An aspartate on a helix of the target, myo-inositol-1(or 4)-monophosphatase from Rhodobacterales, placed a negative charge amid the alanines and leucines covered by the starting nanobody. All structures and binding effects described here were computed, and none was measured in a laboratory.

Target sequence: MQDRLTFIQNLSAEAGALAQDLRSAQGDGFVETKGHQDFVTVADRAVEELIRSRIAEAYPNEHVLGEEAGQSGEGPALWVVDPIDGTANYMRGAPDWAVSIAFVQDGIITHGGICAPDLNIMIWAEKGKGAGSNVGEVALSQCQDPKMALLMLGWSARQTVPGHLEIIGKALEAGMEYRRNGCAVVSLLALALGRAEAYWERQVNAWDVFAMRLILEEAGARIISPDVLSFIPNGGPFLAVVPGVEEEMRAVIGAI

Starting nanobody: EVQLLESGGGEVQPGGSLRLSCAASGFTFDDAAGSWYRQAPGKQREWVSYIPMDGSTLYAESVKGRFTISRDNAKNTLYLQMSSLRAEDTAVYYCAKRMYFESIFLFLRAKFVWGQGTLVTVKP

Computed backbone of the complex, before any changes:
Amino acid sequence: MQDRLTFIQNLSAEAGALAQDLRSAQGDGFVETKGHQDFVTVADRAVEELIRSRIAEAYPNEHVLGEEAGQSGEGPALWVVDPIDGTANYMRGAPDWAVSIAFVQDGIITHGGICAPDLNIMIWAEKGKGAGSNVGEVALSQCQDPKMALLMLGWSARQTVPGHLEIIGKALEAGMEYRRNGCAVVSLLALALGRAEAYWERQVNAWDVFAMRLILEEAGARIISPDVLSFIPNGGPFLAVVPGVEEEMRAVIGAI
Amino acid sequence: EVQLLESGGGEVQPGGSLRLSCAASGFTFDDAAGSWYRQAPGKQREWVSYIPMDGSTLYAESVKGRFTISRDNAKNTLYLQMSSLRAEDTAVYYCAKRMYFESIFLFLRAKFVWGQGTLVTVKP
């Protein structure tokens, strides 16, 4: 079957399994500090090469934008991929990392899927057809009380320490909790599974967020971010929020 | 009981060829991905090649164009054809595969199974 969503589901699972296996092959007992960082680079590249080779086989005239090898060409059909989002967590053996694959046609994200293998979570969506997961219903939190909200925070080089602390301060003053787990995809999947109410980061790349953007839009989340086409070359700010707390969350985050 | 047994290692001159074999029992390769790794003396184990259940194979940059991974489902055997061998290819070569214990979750109970290894020595 040549269905794009099935292709993404199978590919994200294969890529996730390969990343798990590459990490397992390192062993548990001895890791040279220098060799540890070199290994993560090799794993990122191997997983991205797997993803690119599968796409080239199935869709030879379509192009790929990925974190490791950049963009392979130009055209209206673009795959946007992150072989391992959350590489610091992956390197440490922590479970908060994921593979992300999205397909963009003429500036519209039409298909997306993620695989977080250490969490045994897969989530996917096709535009106009809702979202699915292997762990239950994709359903946003119905929270309408900002004091009950959980804000997932990212950190980026474009954010100053005082600016970041101001957002934390405003969230706490509003009665919210916040959490930072070091992986955009895993933070965003918390919204998709009803476990958090918002995600904010000042600067992310397309490959960090495009799959989960589609998934969350299909689930009914509000996305406040630059349009897809302008996001592709440069990334940008990204706020995802459940409808019930959007107004207060925008007040906490400020100008986007 | 899942077992992997490598064979085909030996001594070879630079530029020579060898074919490594990995015989599997307790599962079949036609429903599983396979991999080759190698470990030179004093070095970390490194990935060499990957063969999926379906689709194209992958190779580490250091071996691209010289090594070919394949499988024979009738013999339940994974192969690594090595050519244009160099001194830096000297290592113990391991085949590996992931397998699952009685689990409905693809990843939580996956087990990465190793063979015992086969030594390849490329003479200076």

Numbering is sequential along each chain, and residues are the binder's unless assigned to the target. Initially, R98 formed a salt bridge with that aspartate, target D21, while framework residues Y37, W47 and W114 together covered target L22, A25 and A46. Each variant was compared with the reference, the best design up to that point.

## Variant 1

With S56T and F107S introduced, predicted affinity fell sharply. In CDR2, S56 had hydrogen-bonded to target R54 and E57; in CDR3, F107 had rested against target A13, A17, Q20, C115, P117 and N120. Losing the ring plausibly cost nonpolar contact, but no reliable pose emerged and the edits were not separated.

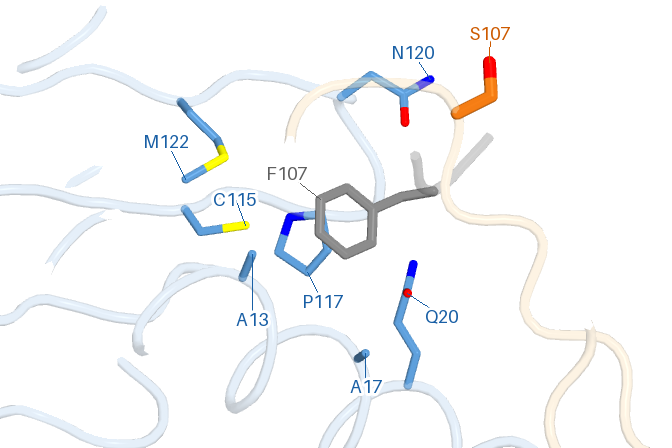
F107S near target A13, A17, C115 and P117, with the old side chain gray, the new one orange and target residues blue. The close-ups each come from a single predicted structure, whose polar contacts are dashed; the text counts only contacts that most of the models share.

## Variant 2

The complex bearing L108I was predicted to be far looser than the reference. L108, in CDR3, had touched target N120. Isoleucine only moves a branch closer to the backbone, and without a dependable pose the contacts did not explain the loss.

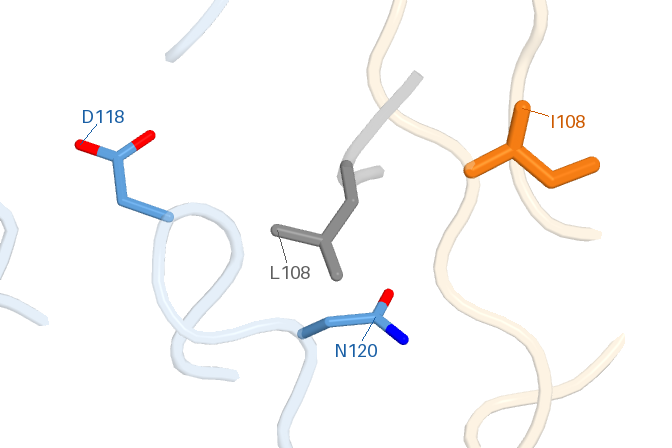
L108I, overlaid on the earlier pose, beside target D118 and N120.

## Variant 3

Predicted affinity for the variant with G34A and L108T rose greatly, and it became the reference. Position 34, in CDR1, made no steady target contact before or after. Whereas leucine had only packed against target N120, T108 hydrogen-bonded to it through both backbone and side chain and also reached target D118. F105 and F107 gained contact with target M122. A hydroxyl suits an asparagine neighbour, although A34 may have contributed indirectly.

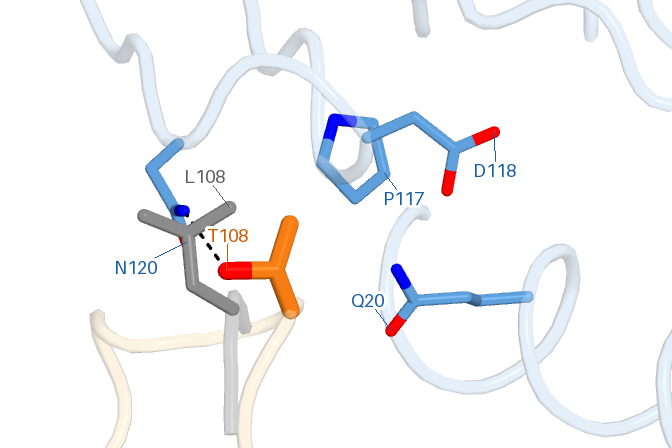
L108T with target Q20, P117, D118 and N120.

## Variant 4

The computed effect of L58F was a large decrease in binding. L58, in CDR2, had lain against target E49 and L50. A rigid ring may have been too bulky for this helix surface, though the variant could not be placed with confidence.

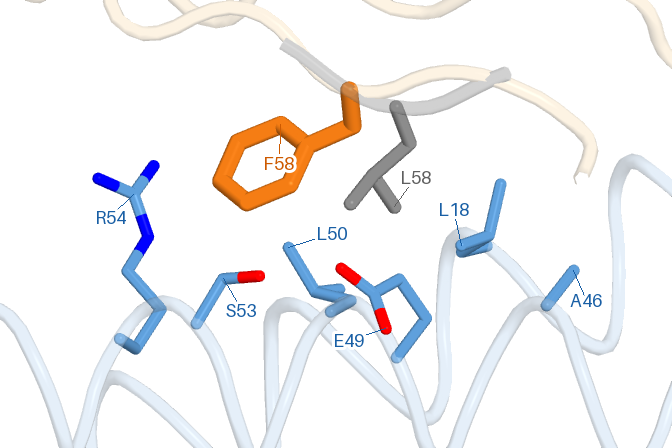
L58F near target E49, L50 and S53.

## Variant 5

With F107S and F112Q introduced, modelled affinity dropped steeply. F107 had contacted target A13, A17, C115, P117 and M122, whereas serine merely grazed target N120. Q112, also in CDR3, kept the contact with target D21 and added a hydrogen bond to target S24. The lost nonpolar packing seemed the likelier cause.

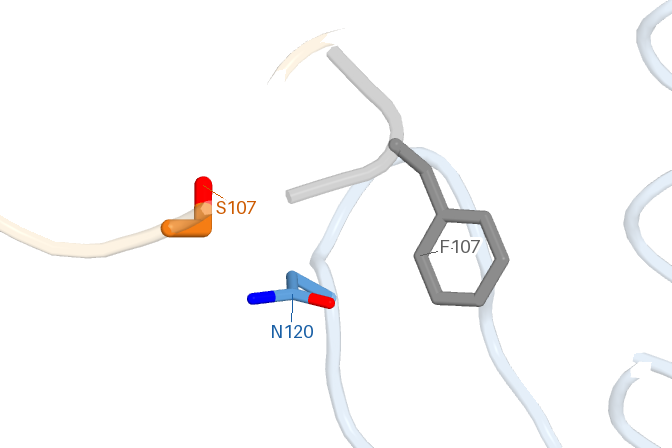
F107S beside target N120, with the old binder overlaid on the new pose.

## Variant 6

The complex carrying Y50R, S56G and Y59F was expected to be much weaker than the reference. Within CDR2, Y50 had hydrogen-bonded to target E14 and touched target L18, S56 had bonded to target E57, and Y59 had only brushed target E49. Removing the ring at 50 or the hydroxyl at 56 could have mattered, but the new pose was uncertain.

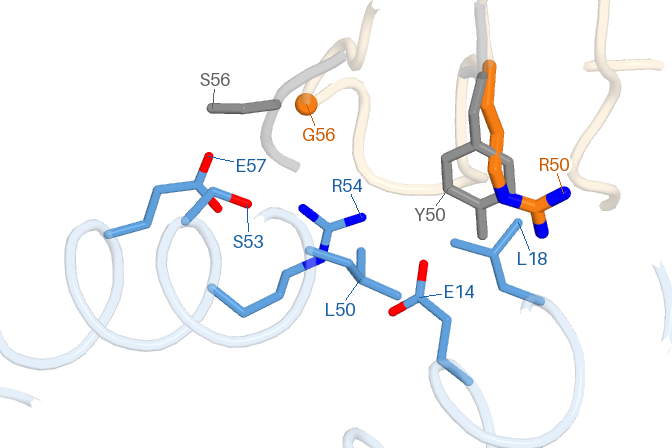
Y50R and S56G, overlaid on the earlier pose, near target E14, L18 and E57.

## Variant 7

Predicted affinity for the variant with S56N and R98Y went down markedly. In CDR3, R98 had paired with target D21 and hydrogen-bonded to target Q20. Neutral tyrosine cannot form that salt bridge, and asparagine may have fitted target E57 less well than serine. No trustworthy pose distinguished these explanations.

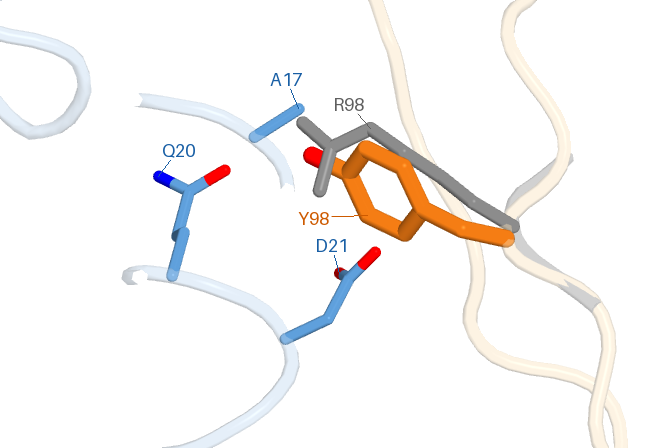
R98Y, overlaid on the earlier pose, with target A17, Q20 and D21.

## Variant 8

For R98T, F105Y and F107S together, the calculated change was a large loss of binding. The edits removed the charge facing target D21, added a hydroxyl to the ring touching target M122, and deleted the ring beside target C115. Any might have contributed, and the new contacts remained unresolved.

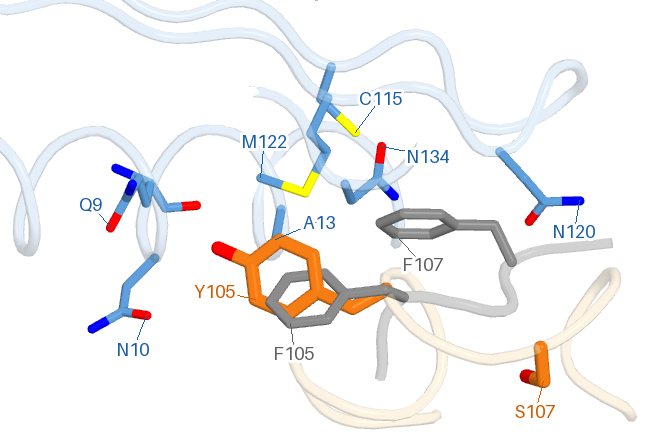
F107S and F105Y, overlaid on the earlier pose, near target A13, C115 and M122.

## Variant 9

With L58V and R98S introduced, predicted affinity fell substantially. V58 retained leucine's contacts with target E49 and L50 and added target S53. S98 hydrogen-bonded to target D21, but the salt bridge and the contacts with target A17 and Q20 disappeared. This suggested that arginine's charge and reach mattered, although valine could not be cleared.

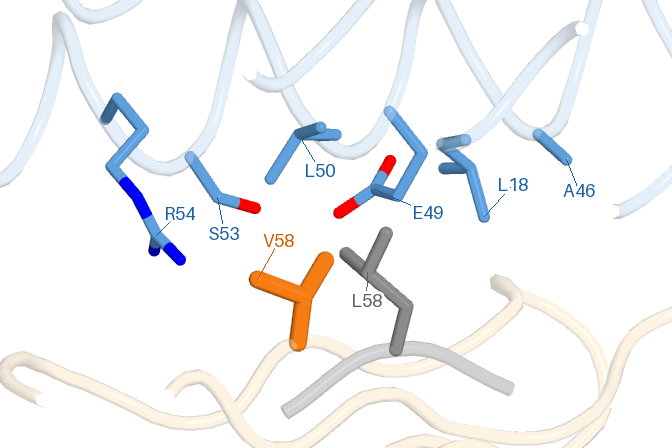
L58V against target E49, L50 and S53.

## Variant 10

The complex bearing I104Y was modelled as far looser than the reference. I104, in CDR3, had made no steady target contact, and the variant had no reliable placement, so the contacts offered no explanation.

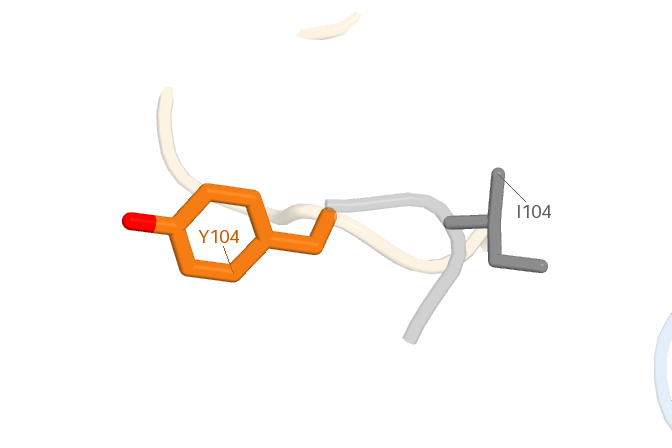
I104Y, with no target residue close enough to be drawn.

## Variant 11

Predicted affinity for the variant with P52E and F107L declined steeply. P52, in CDR2, had packed against target R54. Glutamate could in principle pair with that arginine, but it sacrifices proline's rigidity, while leucine offers the patch around target C115 less surface than phenylalanine. The pose was too uncertain to confirm either cost.

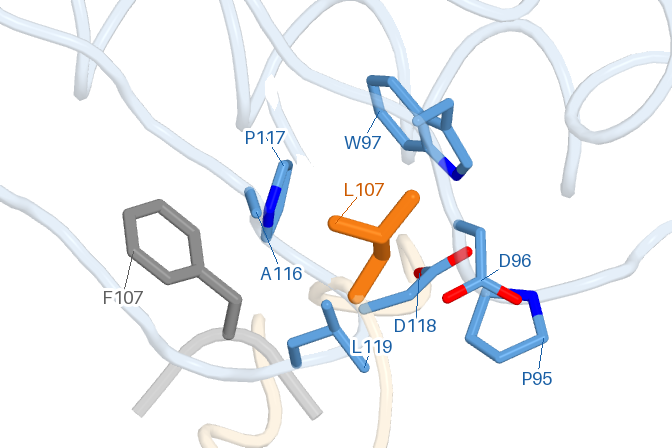
F107L, overlaid on the earlier pose, near target W97, P117 and L119.

## Variant 12

The computed result of F107S alone was a large decrease in binding. Although no dependable pose emerged, this isolated the edit. The reference apparently relied on the ring's packing against target A13, A17, C115, P117 and M122, a nonpolar surface that a small polar side chain would cover poorly.

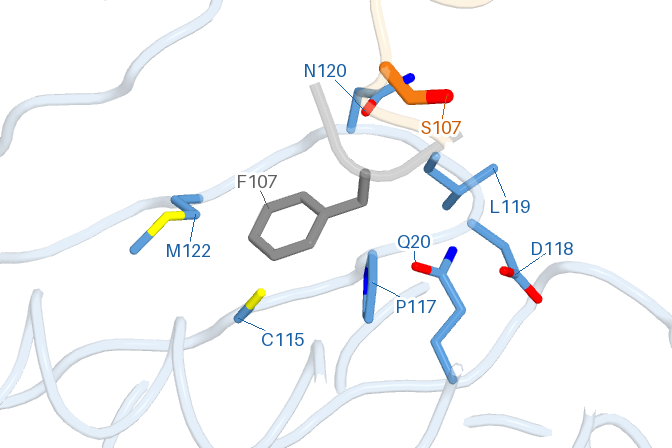
F107S, overlaid on the earlier pose, near target C115, P117 and N120.

## Variant 13

With P52W, D54E and T108N introduced, expected affinity dropped sharply. P52 had contacted target R54, which D54 had only skimmed, and T108 had hydrogen-bonded to target N120. Tryptophan may have crowded CDR2, or asparagine may have altered the bonding geometry, but the binder could not be placed reliably.

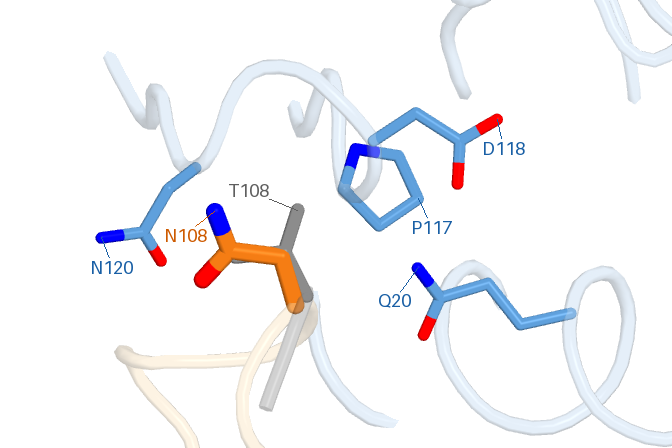
T108N beside target P117, D118 and N120.

## Variant 14

The complex bearing F112Q was predicted to be tighter, and this variant became the reference. Glutamine preserved phenylalanine's contact with target D21 and added a hydrogen bond to its backbone, while Y37 lost contact with target L22 and Q44 with target V31. An amide probably suited this polar spot better than a ring. The result also pointed to F107S as the damaging edit in variant 5.

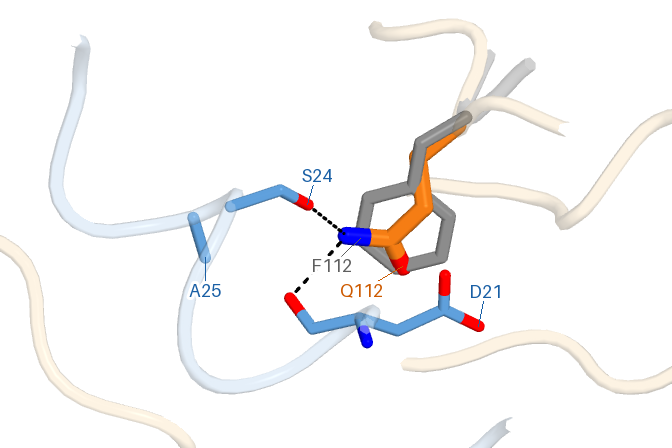
F112Q with target D21, S24 and A25.

## Variant 15

Predicted affinity for the variant with D31R, A33T and T108I went up, and all three edits were kept. Neither CDR1 position, 31 or 33, contacted the target steadily before or after. In the latest reference, T108 had only packed against target N120; I108 also reached target A13, C115 and M122, while F107 lost target A13.

Isoleucine thus appeared to take over much of the nonpolar patch once covered by F107. It had fared badly in variant 2, however, so any benefit presumably depended on other edits, and its own contribution was not isolated.

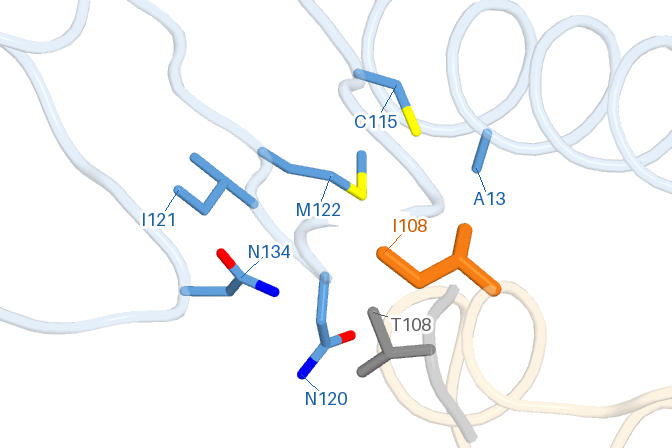
T108I among target A13, C115, N120 and M122, with the old binder overlaid on the new pose.

## The resulting design

Variant 15 was the best design overall, carrying D31R, A33T, G34A, L108I and F112Q relative to the start. Its predicted binding was far better than the starting nanobody's, and its interface was modelled with confidence.

Final sequence: EVQLLESGGGEVQPGGSLRLSCAASGFTFDRATASWYRQAPGKQREWVSYIPMDGSTLYAESVKGRFTISRDNAKNTLYLQMSSLRAEDTAVYYCAKRMYFESIFLFIRAKQVWGQGTLVTVKP

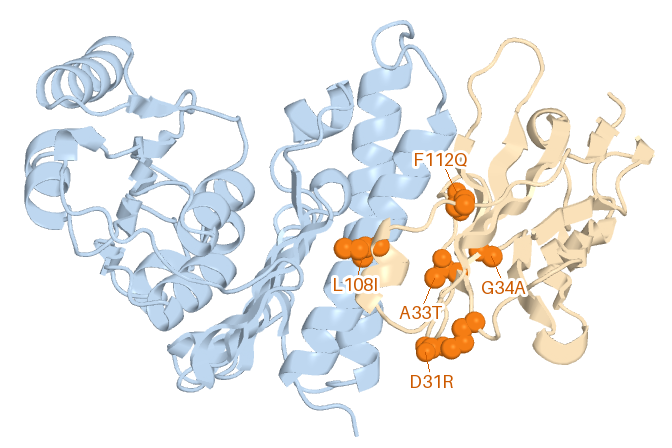
The final complex, with the target pale blue, the binder pale orange and side chains differing from the start as orange spheres.

The predictions favored hydrophobic CDR3 side chains over target A13, C115 and M122, supplied first by F107 and finally by I108, with I104 and F105 alongside. Around target D21, they favored a long, positively charged arginine at 98 and a polar glutamine at 112. Along the target helices, the best design retained aromatic W47 and Y50, aliphatic L58, a small hydroxyl at 56 for target E57, and K64 paired with target E49, although of these only position 58 was edited alone.

The clearest choices to avoid were serine at 107, phenylalanine at 58 and tyrosine at 104. Replacing S56 or R98 was also disfavored, though only tested alongside other edits. At 108, the predictions favored either threonine beside target N120 or isoleucine on the nonpolar patch, depending on the surrounding sequence.